Q: The target is an acyl carrier protein from Sporadotrichida: MVRHDGEYYADPMNVSERFIRLVALHDNVKDPSAVTLKSSFDQLHLNSLDISEILLAAEREFDLEISDDDCESFHSVNDVVEFLVRNFHTK

The starting binder is an antibody Fv: VH: EVQLVESGGGLVQPGGSLRLSCAASGFTFSNAWMSWVRQAPGKGLEWVANINRDGSEKYYLDSLKGRFTISRDNAKNSLYLQMNSLRAEDTAVYYCARLRVKRGHRFDPWGQGTLVTVSS VL: DIQMTQSPSSLSASVGDRVTITCRASQGIKIWLAWYQQKPGKAPKLLLYAASRLQSGVPSRFSGSGSGTDFTLTISSLQPEDFATYYCQQGIQPPWTFGQGTKVEIK

Where do they meet?

A: Nothing here is measured in a lab; structures and outcomes alike are computed. Binder residues carry H: or L: for the heavy or light chain, target residues have no prefix, and numbering is sequential along each chain.

The site is mostly helical, mixing acidic E53, E59, D68, D69 and E72 with nonpolar L49, I51, L55, L56 and C71. In CDR-H3, H:R98, H:R100, H:R103 and H:R106 form salt bridges with the acids, as do L:K30 and L:R53 in the light chain. L:W32 and L:I92 rest against L49.

Q: Call the best design so far the parent sequence. Is H:R100→E an improvement or a regression?

A: A large predicted regression. The arginine forms salt bridges with D69 and E72, whereas the variant has no reliable placement on the target. Glutamate would probably be repelled by those same acids.

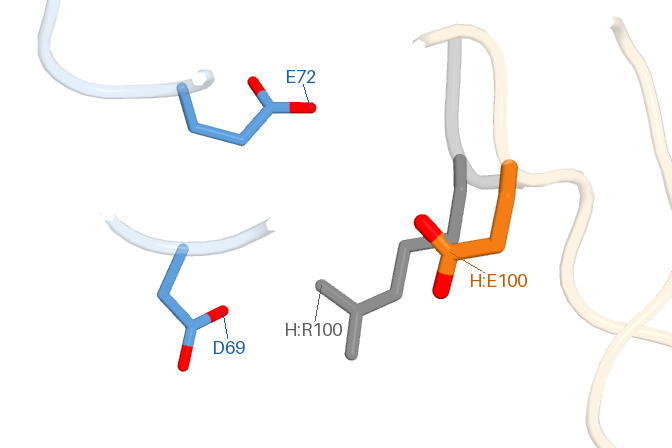
H:R100→E near D69 and E72, with the old side chain gray, the new one orange and target residues blue. The close-ups each come from a single predicted structure, whose polar contacts are dashed; the discussion ignores those that don't recur across predictions.

Q: Before I order H:R98→Q + H:G104→Y + L:Q55→I, does it hurt binding?

A: Yes, predicted binding suffers badly. In the parent sequence, H:R98 pairs with E72, H:G104 grazes L49 and S52, and L:Q55 brushes D68. The variant's position is uncertain. Lost charge and crowding by tyrosine are both plausible causes, but they cannot be separated here.

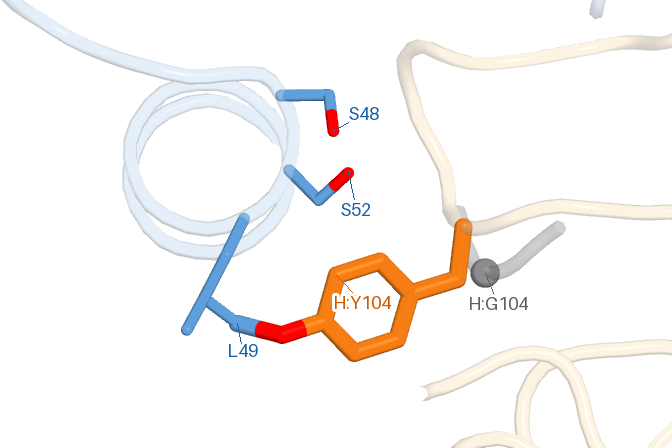
H:G104→Y with target residues S48, L49 and S52.

Q: Is H:V101→N + H:R103→L + L:R53→M a better binder than the parent sequence?

A: No, it is predicted to be much poorer, with no dependable binding geometry. H:V101 originally hydrogen-bonds to S48 through its backbone. H:R103 pairs with E59 and D68, and L:R53 with E59. Leucine and methionine cannot form those salt bridges, which may contribute.

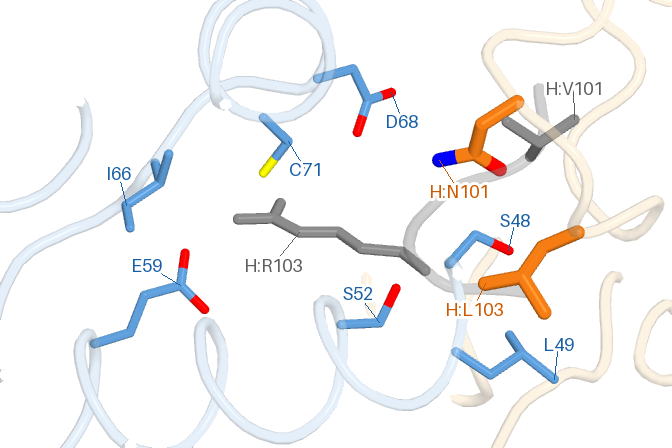
H:R103→L + H:V101→N laid onto the parent sequence's pose, near S48, S52, E59 and D68.

Q: Is L:Y49→S an improvement?

A: No, it is predicted to be on par, so it is not kept. This framework tyrosine lies against D68 and hydrogen-bonds to it. Serine makes no lasting contact, while L:W32 picks up E53. The tyrosine seems dispensable.

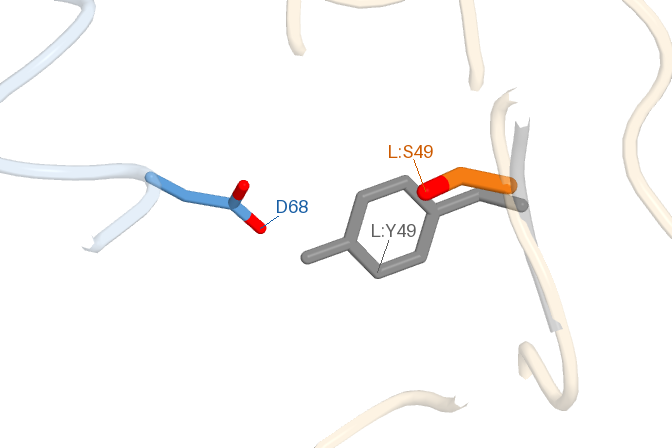
L:Y49→S beside target residue D68.

Q: Does H:R103→F + L:K30→Y + L:W32→V improve binding?

A: No, it makes predicted binding worse. It removes the charges of H:R103 and of L:K30, which pairs with E53, along with the CDR-L1 tryptophan covering L49, S52 and L56. The new contacts cannot be placed reliably, and no single mutation can be blamed.

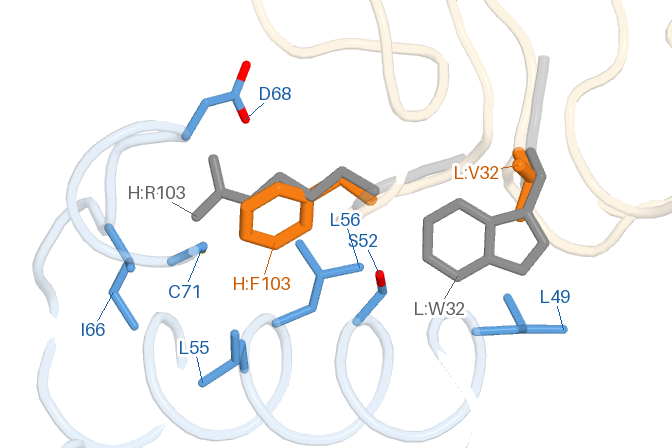
H:R103→F + L:W32→V near L49, S52, L56 and D68.

Q: Is binding preserved, improved or reduced following H:G104→W?

A: Greatly reduced in the prediction, with no well-defined complex. Glycine lies close to L49 and S52, so a large ring may not fit, or the loop may need glycine's flexibility. The earlier variant with tyrosine here agrees with either reading.

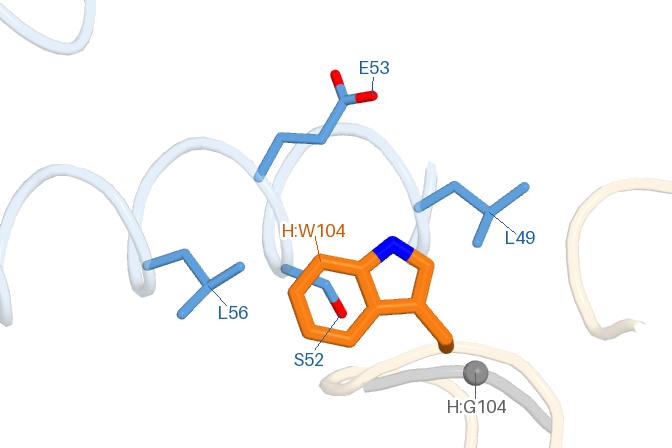
H:G104→W with L49, S52, E53 and L56.

Q: Is H:R106→K an improvement or a regression?

A: A large predicted improvement, and it becomes the parent sequence. Lysine keeps arginine's salt bridge with D68, so that contact alone does not explain the gain. Elsewhere, H:R100 adds a bridge to D68, the H:K102 backbone bonds to S52, and L:I31 meets L56. Hydrogen bonds from H:V101 to S48, H:K102 to C71 and H:R103 to S52 disappear. The smaller charged group may let the loop settle differently.

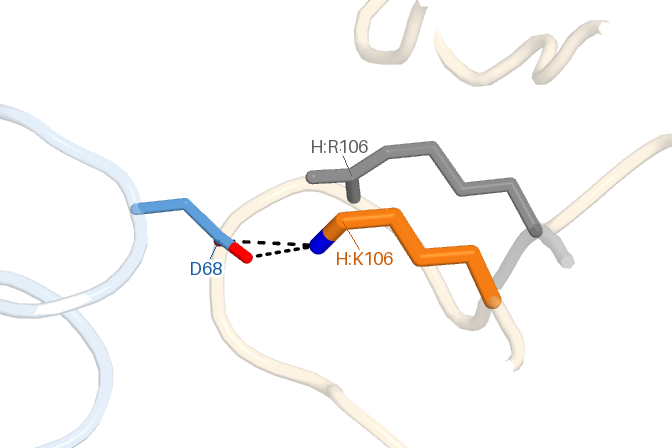
H:R106→K beside target residue D68.

Q: Would H:V101→G + H:K102→T hurt binding?

A: Yes, binding is expected to suffer. Glycine gives up valine's packing against S48, though its backbone bonds there. Threonine still touches C71 and bonds to E72, but lacks lysine's contacts with I51, S52 and F74. New hydrogen bonds apparently fail to make up for the lost packing.

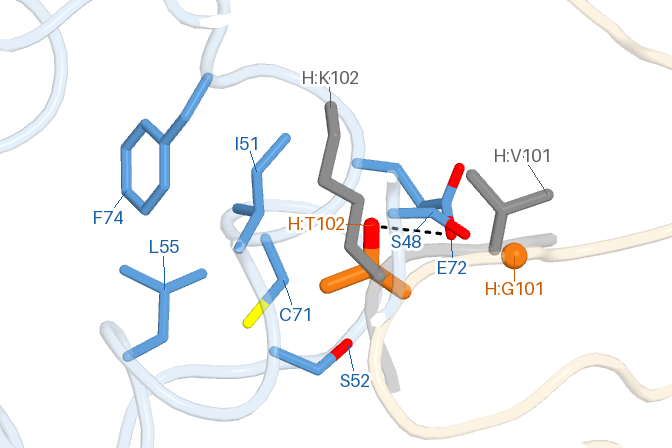
H:K102→T + H:V101→G near S48, I51, C71 and E72.

Q: Does H:V101→L + H:H105→Q make a better binder?

A: No, a poorer one by prediction. Leucine retains valine's contacts with S48 and E72 and adds a backbone bond to S52. Glutamine hydrogen-bonds to S48, which histidine only skims. These contacts do not explain the decline.

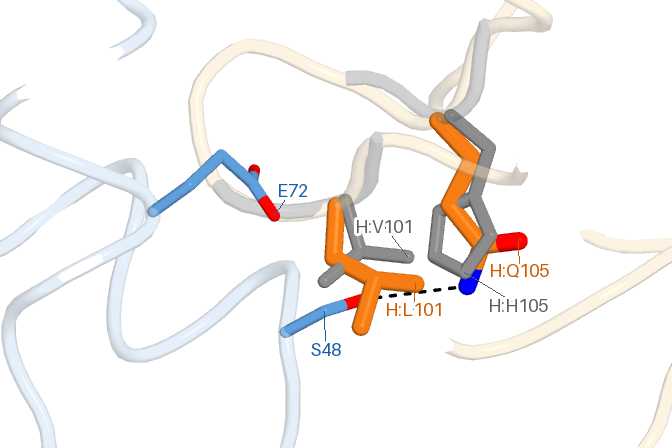
H:V101→L + H:H105→Q with S48 and E72.

Q: Is H:V101→L + H:K102→L an improvement over the parent sequence?

A: No, it is a large predicted step backward. H:L101 makes only glancing contact. H:L102 sits against S48, I51, C71 and E72, but without lysine's hydrogen bonds. L:I31 and L:W32 both lose L56, suggesting a shift across the interface that the added salt bridges from H:R100 and H:R103 do not offset.

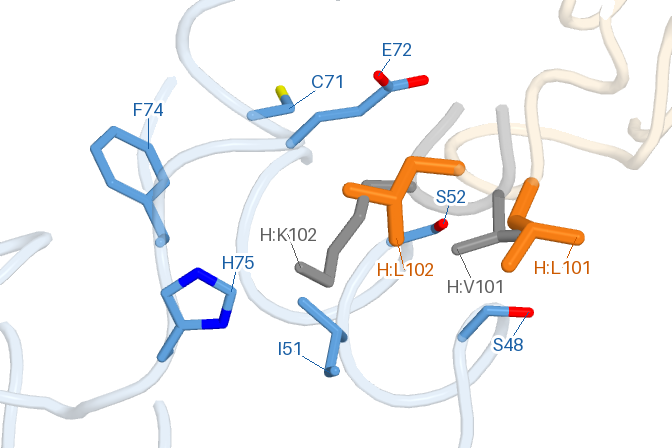
H:K102→L + H:V101→L near S48, I51, C71 and E72.

Q: Does H:L99→N + H:V101→R + L:W32→Y improve binding?

A: No, computed binding is far worse, and the variant's placement is unclear. H:L99 hardly reaches E72 in the parent sequence, while H:V101 lies on S48 and L:W32 spans L49, S52 and L56. A smaller ring there or a disturbed CDR-H3 could be responsible.

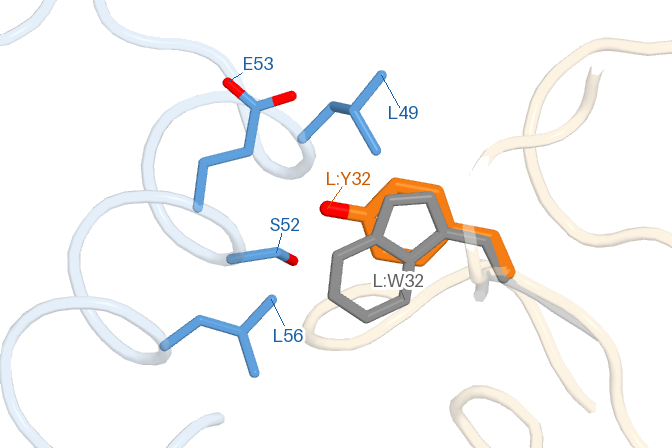
L:W32→Y with L49, S52, E53 and L56.

Q: Following H:K102→F + H:R103→F, is binding preserved, improved or reduced?

A: Improved in the prediction, and both mutations join the parent sequence. H:F102 trades lysine's hydrogen bonds for packing against S48, I51 and C71. H:F103 gives up the E59 salt bridge, lies against S52, L55, L56, I66 and C71, and bonds to S52 through its backbone. H:R98 also regains E72.

The rings probably suit the nonpolar patch between the acids, though neither earns the credit alone. H:R103→F also appears in an earlier losing variant, where its surroundings differ and L:K30 and L:W32 are replaced.

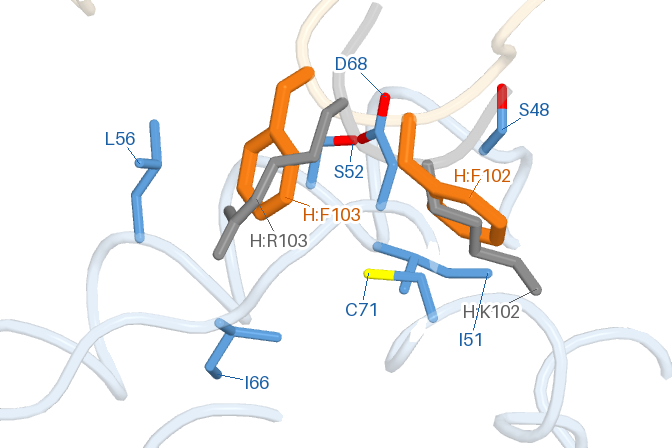
H:R103→F + H:K102→F near I51, S52, L56, I66 and C71.

Q: Is H:H105→L + L:W32→S an improvement or a regression?

A: A severe predicted regression. Histidine now rests on L49, and tryptophan on L49, S52 and L56. Neither replacement holds a contact, and the bridge from H:R98 to E72 goes too. Uncovering the target's leucines is a likely cost.

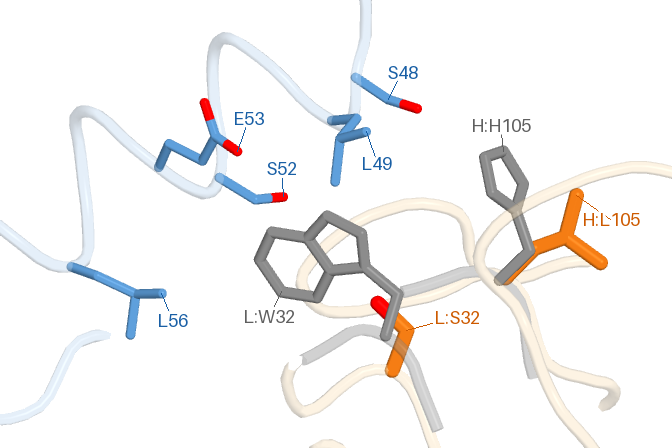
L:W32→S + H:H105→L near L49, S52 and L56.

Q: Before I order H:W33→Y + H:V101→P + L:Y49→N, does it hurt binding?

A: No, it is predicted to help, and all three enter the parent sequence. Proline keeps valine's backbone bond to S48, while its packing moves from S48 to E72. H:F102 gains E72 and L:W32 gains E53. The CDR-H1 residue H:W33 and, by now, L:Y49 have no stable target contact, and neither do their replacements. Proline may stiffen the loop favorably, but the other mutations could act indirectly.

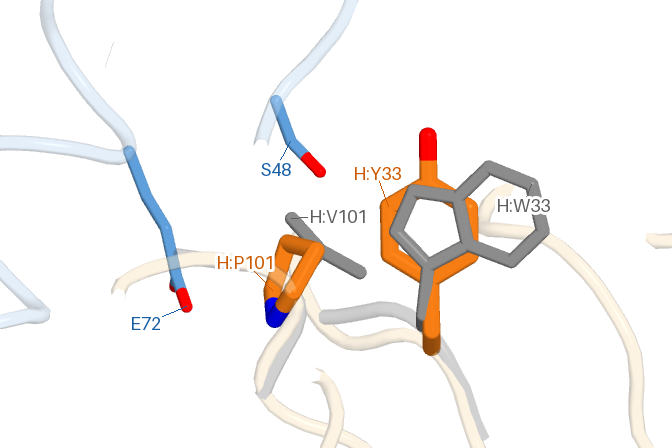
H:V101→P + H:W33→Y with S48 and E72.

Q: Is H:R100→Y + H:F102→Y + L:R53→F a better binder than that?

A: No, it is predicted to be poorer. H:Y100 touches D68 and hydrogen-bonds to D69, replacing salt bridges with D69 and E72. H:Y102 loses contact with E72. In CDR-L2, L:F53 meets L56 but forfeits arginine's bridge to E59 and bond to the I66 backbone. Neutral rings seem to be poor substitutes for charges facing these acids.

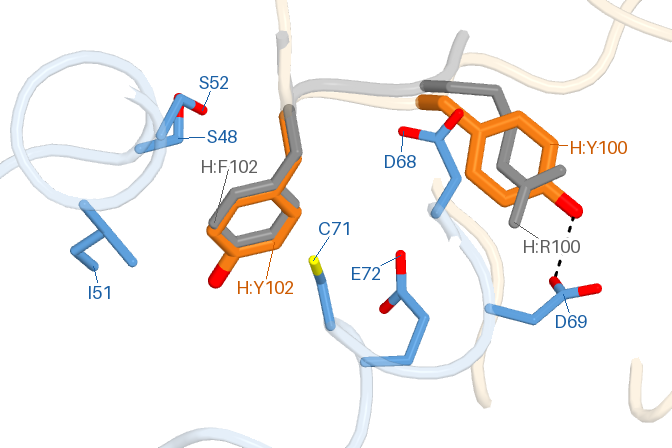
H:F102→Y + H:R100→Y near I51, D68, D69 and E72.

Q: Is H:F102→L an improvement?

A: No, it is a predicted step backward. Leucine still reaches S48, I51 and C71, but not E72. H:R98 and H:P101 also lose E72, and H:F103 loses its packing against S52. The broader phenyl ring probably fills this spot better and supports its neighbors.

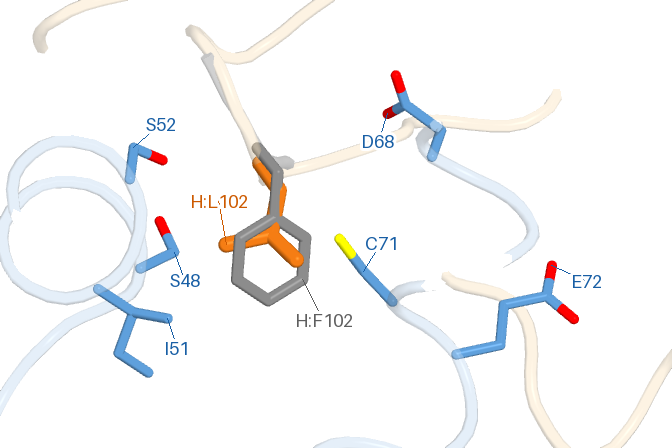
H:F102→L with S48, I51, C71 and E72.

Q: Which design is best overall?

A: The one carrying H:W33→Y + H:V101→P + H:K102→F + H:R103→F + H:R106→K + L:Y49→N. It is predicted to bind far better than the start, with a confidently modelled interface.

Its sequence is: VH: EVQLVESGGGLVQPGGSLRLSCAASGFTFSNAYMSWVRQAPGKGLEWVANINRDGSEKYYLDSLKGRFTISRDNAKNSLYLQMNSLRAEDTAVYYCARLRPFFGHKFDPWGQGTLVTVSS VL: DIQMTQSPSSLSASVGDRVTITCRASQGIKIWLAWYQQKPGKAPKLLLNAASRLQSGVPSRFSGSGSGTDFTLTISSLQPEDFATYYCQQGIQPPWTFGQGTKVEIK

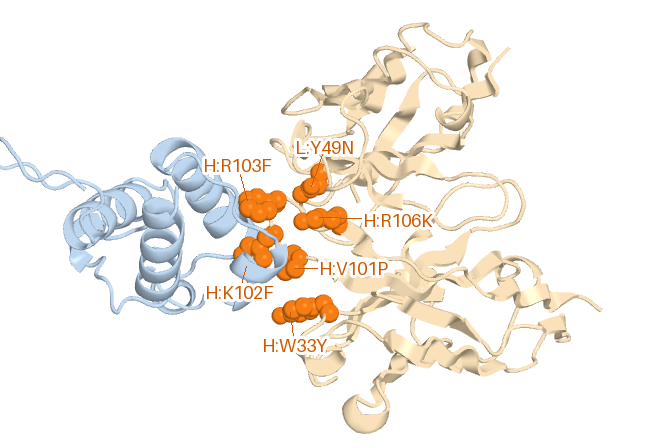
The final complex, with the target pale blue, the binder pale orange and side chains that differ from the start as orange spheres.

Q: What does this target want from a binder?

A: The predictions favor aromatic packing flanked by positive charge. H:F102 covers I51 and C71, H:F103 covers L55, L56 and C71, and L:W32 spans L49 to L56, with H:H105 and L:I92 also on L49. Around them, H:R98 and H:R100 meet E72, H:R100 also meets D69, L:K30 meets E53, and L:R53 meets E59. Opposite D68, H:K106 is strongly preferred to arginine, so side-chain shape appears to matter alongside charge. The favored loop keeps H:G104 and accommodates H:P101.

They disfavor an acid in place of H:R100, bulk in place of H:G104 and leucine in place of H:F102. Every variant replacing L:W32, L:R53 or H:H105 also fares worse, although always with other mutations, so the case for keeping those residues is less direct.